Q: A phenylalanine on a helix of FliW, a flagellar assembly factor from Paenibacillaceae, faces this nanobody. How does the starting design meet it?

Target: MWIETAVLGRIEIAPEQVYLFPKGLPGFEEELRFAILPVEDTGFCYLQSLANAELAFVLINPFSIVPEYEFRLSEEDQLELGIEDQVIVYSIVTLREPFKRSTLNLLAPIVLSPATGSGRQVVLHHNDYGARHPLAAAGEGA

Starting nanobody: EVQLVESGGGVVQPGGSLRLSCVASRIGLKMGIAAWYRQTPGNQRDWLATIIYNGEAYYADSVKGRFTVSRDNAKNTVYLQMNSLRPEDTALYYCRDSLGGYWGQGTLVTVSS

The two are predicted to dock like this:
Amino acid sequence: MWIETAVLGRIEIAPEQVYLFPKGLPGFEEELRFAILPVEDTGFCYLQSLANAELAFVLINPFSIVPEYEFRLSEEDQLELGIEDQVIVYSIVTLREPFKRSTLNLLAPIVLSPATGSGRQVVLHHNDYGARHPLAAAGEGA
Amino acid sequence: EVQLVESGGGVVQPGGSLRLSCVASRIGLKMGIAAWYRQTPGNQRDWLATIIYNGEAYYADSVKGRFTVSRDNAKNTVYLQMNSLRPEDTALYYCRDSLGGYWGQGTLVTVSS
């Protein structure tokens, strides 16, 4: 299928790259469908709105920055996502100038279920993770 | 309530190898992100390794290069292969389903001559 992106122009994606966010994202509740666009060999990807070419988020694998990262999903979240198989976890990155000021949101990860094609941003309540964890301080090798 | 069952613990000599297994006791539950911990008496549980959805694995510095975490999705089982074992690896080993927050009962590993 073809989608429009502000950064990459018109691109063809596989249907398996599309995830339904039934409640959108906080602050973007009307955005229900996003595509995952990997950036090869970087550990980053885009979460691209299908409806709004100008709306995309930068994601990173949080385990590459905080290898001991852990959290617990409520049973309600597990059921809503249909977690019966593998899940994918990303953190939204806020890029800053200079790059060393960039942060990732460990408090509210993006959780995807490839088996159901569903996604959700989950706000964690029972841990010490912050919404603006330093990207460079945890992973200096970038 | 979901429970995890660790197995494969035992007594082994320094330099030896051991493979631990972790399986969910409830039928139908899949472990999407799994982690291994260990604990000695009087101490907190120490994180050792995590395996995520695509098979990528992350390790604590204390075990990197010696331990390998893996998963067999067909058996819903997570493994911890422990090589080059040292006396300081003696502990009760736990697996955890990181997303659901479930713990196993632990399996004892003793490394002694």

A: Every structure and outcome here is computed by a predictive model, with no binding measured. Numbering runs sequentially along each chain, not by an antibody scheme. The binder's Ile33, Thr50, Ile52 and Tyr58 surround that residue, target Phe63. Nearby, CDR3 lies along a target loop, where binder Arg96 forms a salt bridge with Glu70.

Q: What comes of asparagine in place of the binder's Lys30, methionine in place of Tyr53 and valine in place of Leu99?

A: Predicted affinity is about the same, so the start remains the running best. Asn30 only grazes target Glu84 and Asp85, and Met53 keeps just Gln86 among the tyrosine's partners. Val99 preserves the backbone hydrogen bond to target Leu73. The contacts leave unclear why the losses cost so little.

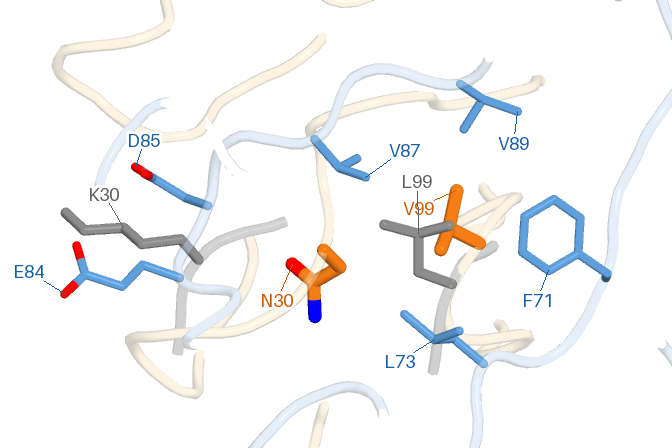
Valine in place of Leu99 and asparagine in place of Lys30, with old side chains gray, new ones orange and target residues, including Leu73, Glu84 and Asp85, blue. Only one of the repeated predictions is pictured each time, with dashes for its possible hydrogen bonds; a bond that most other predictions lack is treated as absent in the text.

Q: And isoleucine in place of Leu99?

A: Predicted affinity is much higher, making this the running best. This CDR3 residue keeps its hold on target Leu73 and Val87 while exchanging Phe71 for Gln78, and binder Arg96 gains a hydrogen bond to the target's Phe71 backbone. Isoleucine branches near the backbone, which may favor an extended chain while preserving leucine's hydrophobic bulk.

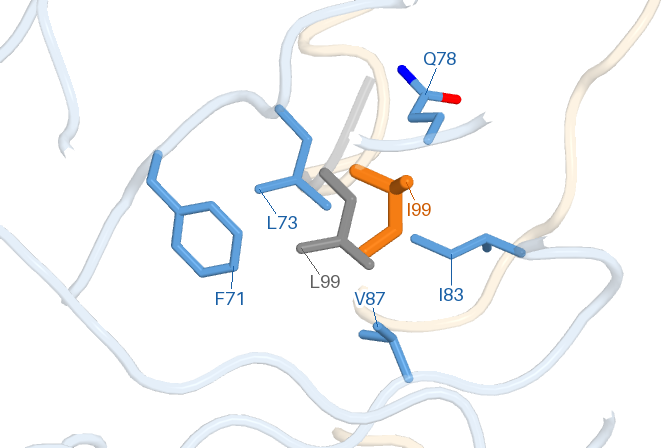
Isoleucine in place of Leu99, with target Phe71, Leu73, Gln78 and Val87.

Q: How about glutamate in place of Tyr53, serine in place of Arg96 and threonine in place of Ile99?

A: The modelled interface deteriorates sharply, and no reliable binding arrangement emerges. The variant removes the positive partner of target Glu70 and makes both positions beside target Val87 more polar. Any of these changes could be responsible.

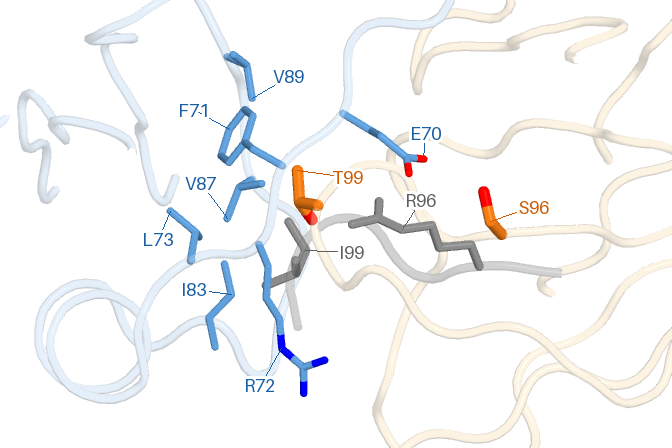
Threonine in place of Ile99 and serine in place of Arg96, with target Glu70, Leu73 and Val87.

Q: What does serine in place of Gly100 do?

A: Predicted affinity is essentially unchanged, and glycine stays. Both residues merely brush target Arg72 and Gln78, so the added hydroxyl seems to find no useful partner.

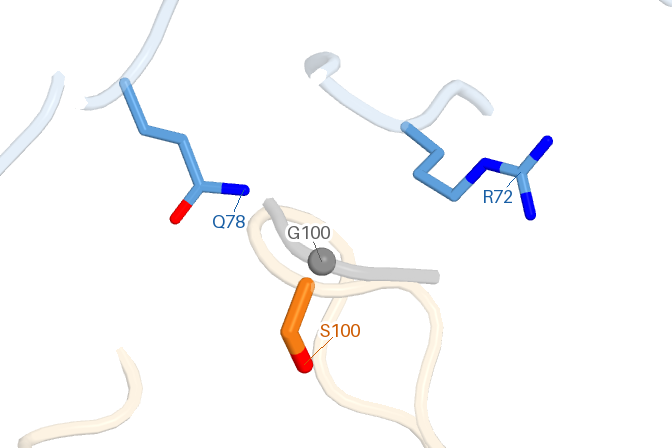
Serine in place of Gly100, with target Arg72 and Gln78.

Q: What about leucine in place of Ile52, phenylalanine in place of Tyr53 and leucine in place of Ile99?

A: Together they are predicted to destabilize the complex greatly, leaving the binder's placement uncertain. Though conservative, they reshape a side chain against target Phe63, remove a hydroxyl near Gln86 and undo the earlier gain at binder position 99. Their shares cannot be separated.

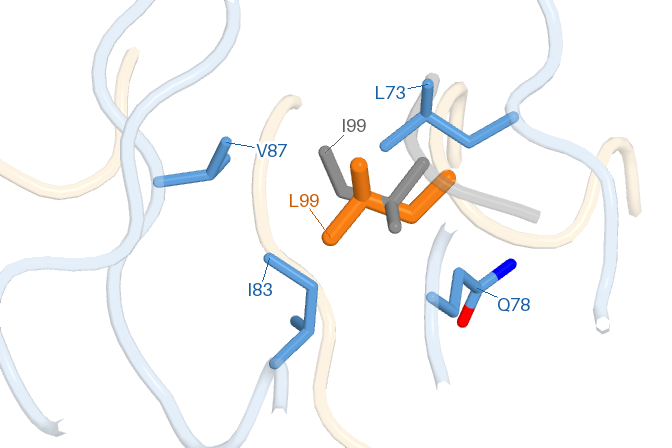
Leucine in place of Ile99, with target Leu73, Gln78 and Val87.

Q: And serine in place of Gly101?

A: Predicted affinity is lower, so the running best stands. Glycine skims target Arg72, and serine adds only faint contact with Glu70 and Phe71. Elsewhere, binder Thr50 and Ser98 gain hydrogen bonds to the target backbone, but Arg96 loses its own, and some packing on target Phe63 and Val87 goes. The trade appears unfavorable.

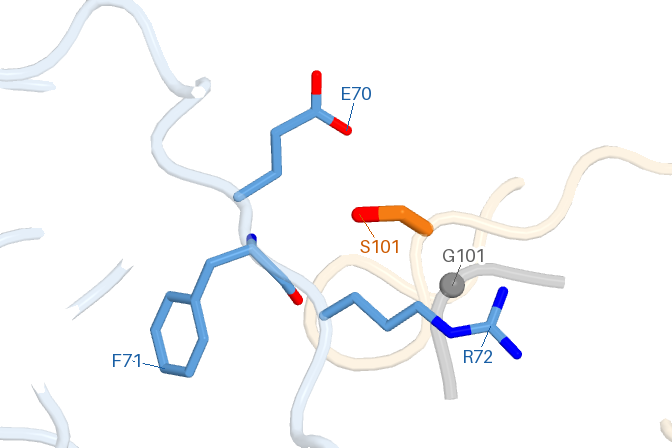
Serine in place of Gly101, with target Glu70, Phe71 and Arg72.

Q: What follows from aspartate in place of Gly32 and lysine in place of Gly100?

A: Predicted affinity is far lower. Both reach further than the glycines: Asp32 bonds to the backbone of target Gln86 and Val87, and Lys100 rests on target Gln78 and Ile83. However, binder Tyr37 loses its bond to Glu70. Placing charges beside hydrophobic residues may be costly, but the contacts do not settle the cause.

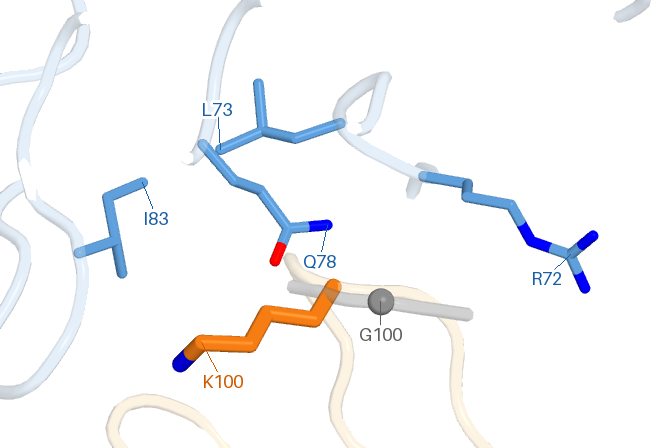
Lysine in place of Gly100, with target Gln78 and Ile83.

Q: What about isoleucine in place of Tyr53?

A: This single change is predicted to destabilize the complex severely, with no dependable pose. The CDR2 tyrosine lies across target Gln86, Val87 and Ile88, and a short, branched side chain may fit there poorly. A ring is not necessarily required, since flexible methionine is tolerated in the first variant.

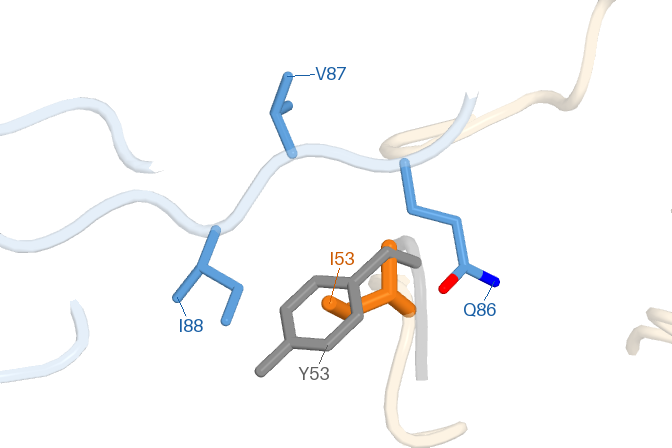
Isoleucine in place of Tyr53, with target Gln86, Val87 and Ile88.

Q: How does leucine in place of Ser98 fare with serine in place of Gly101?

A: The modelled interface improves, and both changes join the running best. Where Ser98 hardly engages, Leu98 packs against target Phe63 and Glu70 and pairs backbones with Phe71. Ser101 now hydrogen-bonds to target Glu70, while binder Tyr37 switches to Glu68. Because Ser101 alone is unfavorable, leucine appears to make the difference, perhaps by covering more of the Phe63 ring.

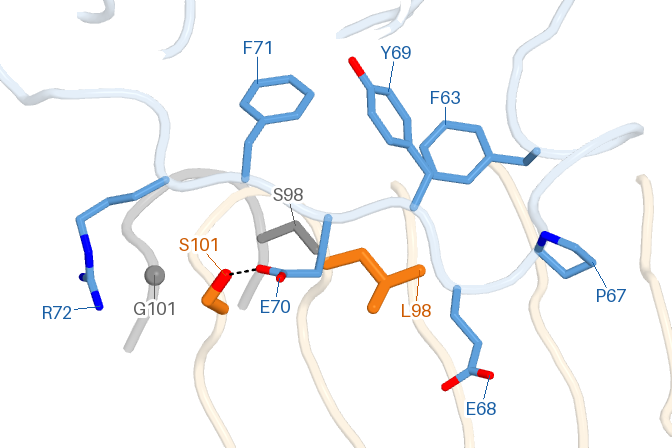
Leucine in place of Ser98 and serine in place of Gly101, with target Phe63, Glu70 and Phe71.

Q: And tryptophan in place of Thr50, isoleucine in place of Tyr58 and aspartate in place of Arg96?

A: Predicted affinity is much lower, and the binder cannot be placed with confidence. The hydroxyls that bond to target Asn61 and the Pro67 backbone are gone, and a negative charge replaces the partner of Glu70. Repulsion, crowding by tryptophan and lost bonds are all plausible causes.

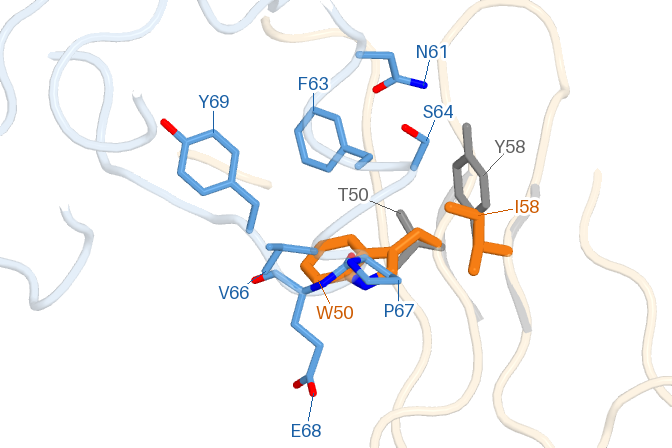
Tryptophan in place of Thr50 and isoleucine in place of Tyr58, laid onto the earlier design's pose, with target Asn61, Phe63 and Pro67.

Q: What happens with phenylalanine in place of Leu98 and leucine in place of Tyr102?

A: The modelled interface deteriorates badly. Phe98 still reaches target Phe63 but lacks the backbone bond to Phe71, possibly because its ring needs more room. Leu102 also gives up the tyrosine's hydrogen bond and packing with target Arg72, so either change could matter.

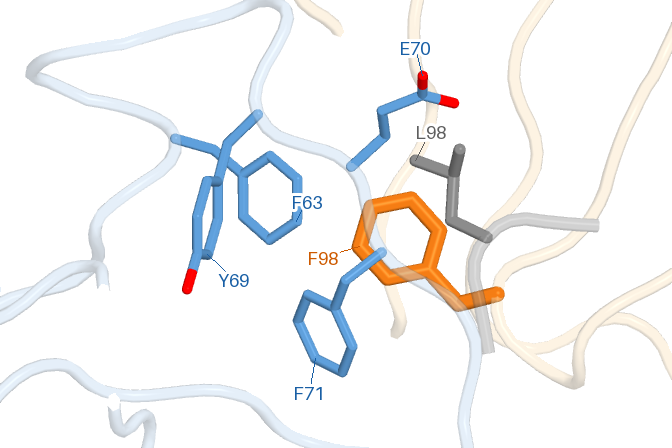
Phenylalanine in place of Leu98, with the old binder laid onto the new pose, beside target Phe63, Tyr69, Glu70 and Phe71.

Q: What about methionine in place of Leu98 and asparagine in place of Ser101?

A: The pair is predicted to destabilize the complex strongly. Met98 retains packing on target Phe63 and Glu70, yet the backbone bond to Phe71 again disappears. Asn101 leans on target Arg72 instead of bonding to Glu70. Packing alone may not make up for those directional bonds.

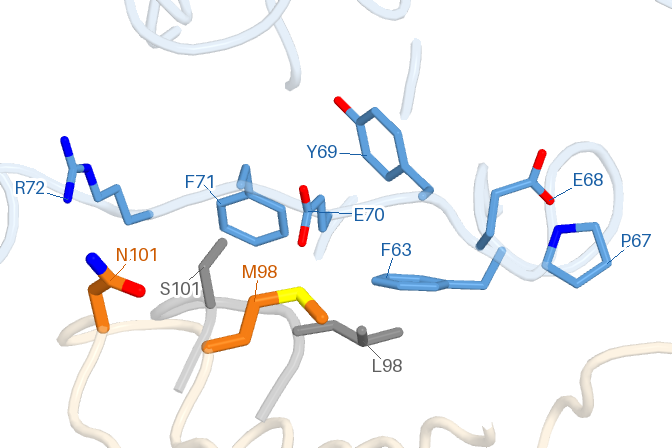
Methionine in place of Leu98 and asparagine in place of Ser101, with target Phe63, Glu70, Phe71 and Arg72.

Q: And phenylalanine in place of Leu29, isoleucine in place of Leu98 and valine in place of Ile99?

A: Predicted affinity falls far lower. Binder position 29 stays peripheral, and Val99 keeps the backbone bond to target Leu73. Ile98 loses both target Phe63 and the backbone bond to Phe71, making it a likely contributor, though it is not tested alone.

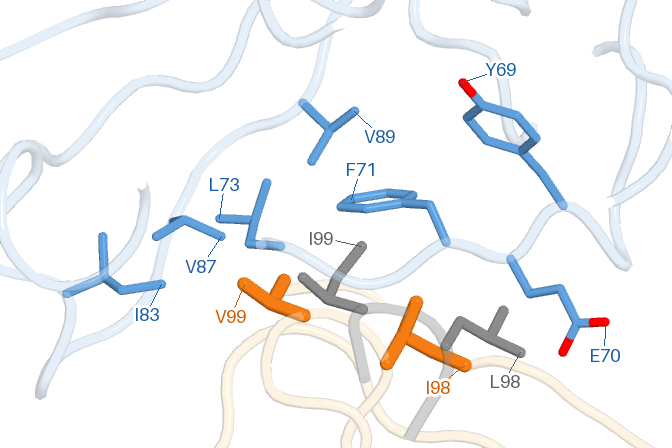
Valine in place of Ile99 and isoleucine in place of Leu98, with target Glu70, Phe71, Leu73 and Val87.

Q: What comes of serine in place of Gly32, lysine in place of Arg96 and glutamate in place of Tyr102?

A: This variant is predicted to stabilize the complex and becomes the running best. Unlike glycine, Ser32 in CDR1 settles against target Gln86 and Val87, bonding to the latter's backbone. Lys96 maintains the salt bridge to target Glu70, and Glu102 replaces a hydrogen bond to target Arg72 with a salt bridge. Binder Met31 also bonds to Gln86 as Tyr53 releases it. Charge pairing and closer CDR1 contact may both help.

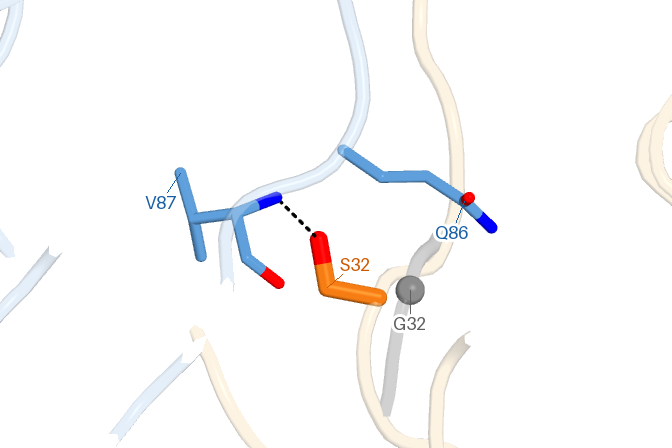
Serine in place of Gly32, with target Gln86 and Val87.

Q: What does alanine in place of Ser101 do?

A: Predicted affinity holds about level, and serine is retained. Alanine cannot make the side-chain hydrogen bond to target Glu70, so that bond seems dispensable here, perhaps because binder Lys96 already pairs with the glutamate.

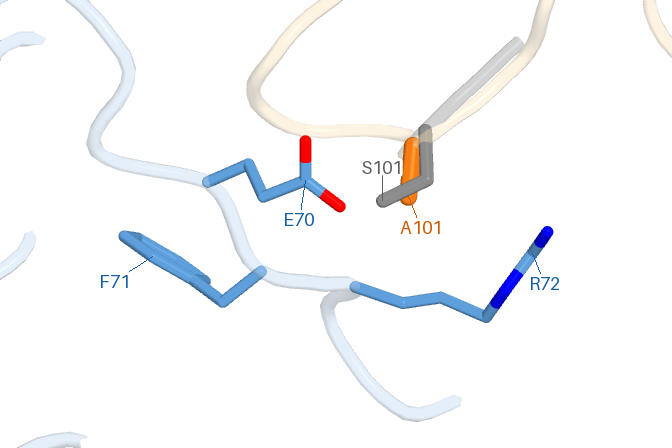
Alanine in place of Ser101, with target Glu70, Phe71 and Arg72.

Q: And glutamate in place of Leu98 with leucine in place of Gly100?

A: The modelled interface deteriorates greatly, yielding no trustworthy pose. Glu98 would bring a negative charge to target Phe63, Glu68 and Glu70, a hydrophobic and acidic setting. Leucine might also disturb the turn where Gly100 bonds through its backbone to target Arg72.

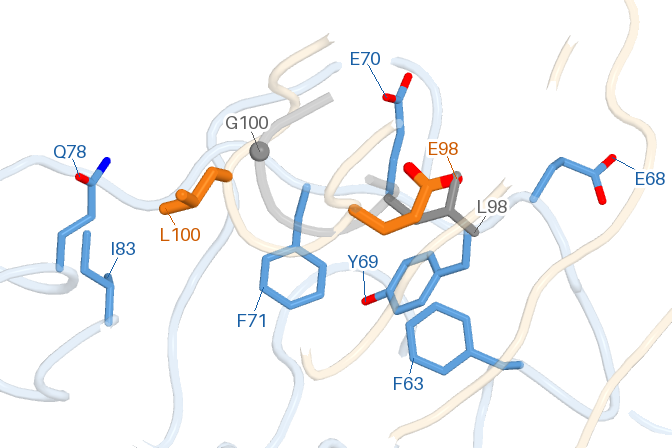
Glutamate in place of Leu98 and leucine in place of Gly100, with target Phe63, Glu68, Glu70 and Gln78.

Q: Which design is best overall?

A: It carries Ser32, Lys96, Leu98, Ile99, Ser101 and Glu102. Its interface is confidently modelled, and its predicted affinity is much higher than the start's.

Final nanobody: EVQLVESGGGVVQPGGSLRLSCVASRIGLKMSIAAWYRQTPGNQRDWLATIIYNGEAYYADSVKGRFTVSRDNAKNTVYLQMNSLRPEDTALYYCKDLIGSEWGQGTLVTVSS

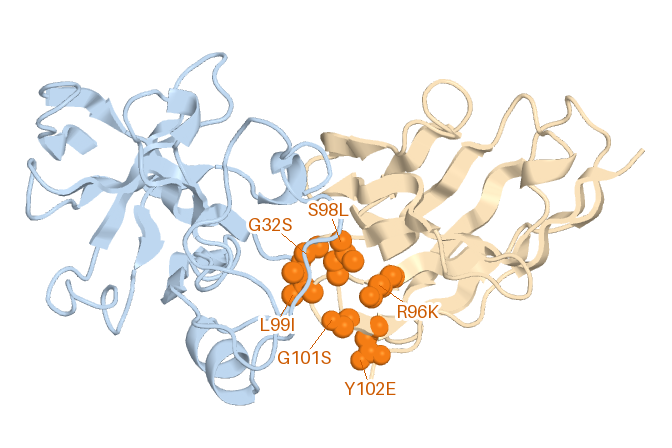
The whole final complex, with the target pale blue, the binder pale orange and side chains that differ from the start as orange spheres.

Q: What does this target want from a binder?

A: The predictions favor closely fitted hydrophobic side chains in CDR3: leucine at 98, touching target Phe63 while pairing backbones with Phe71, and isoleucine at 99, against target Phe71 and Leu73. Binder Ile33, Ile52 and Tyr58 complete the cover over Phe63, Tyr53 rests on target Ile88, and Tyr37, Trp47 and Thr50 hold the target's Pro67 and Glu68.

Around that core, they favor a positive residue at binder position 96 for target Glu70, a polar partner such as glutamate at 102 for target Arg72, and small residues at 32, 100 and 101.

The clearest thing to avoid is isoleucine at binder position 53. On evidence from combined changes only, the predictions also disfavor replacing Leu98, even with another hydrophobic residue, removing the positive charge at 96, and putting a charge at 32 or a large side chain at 100.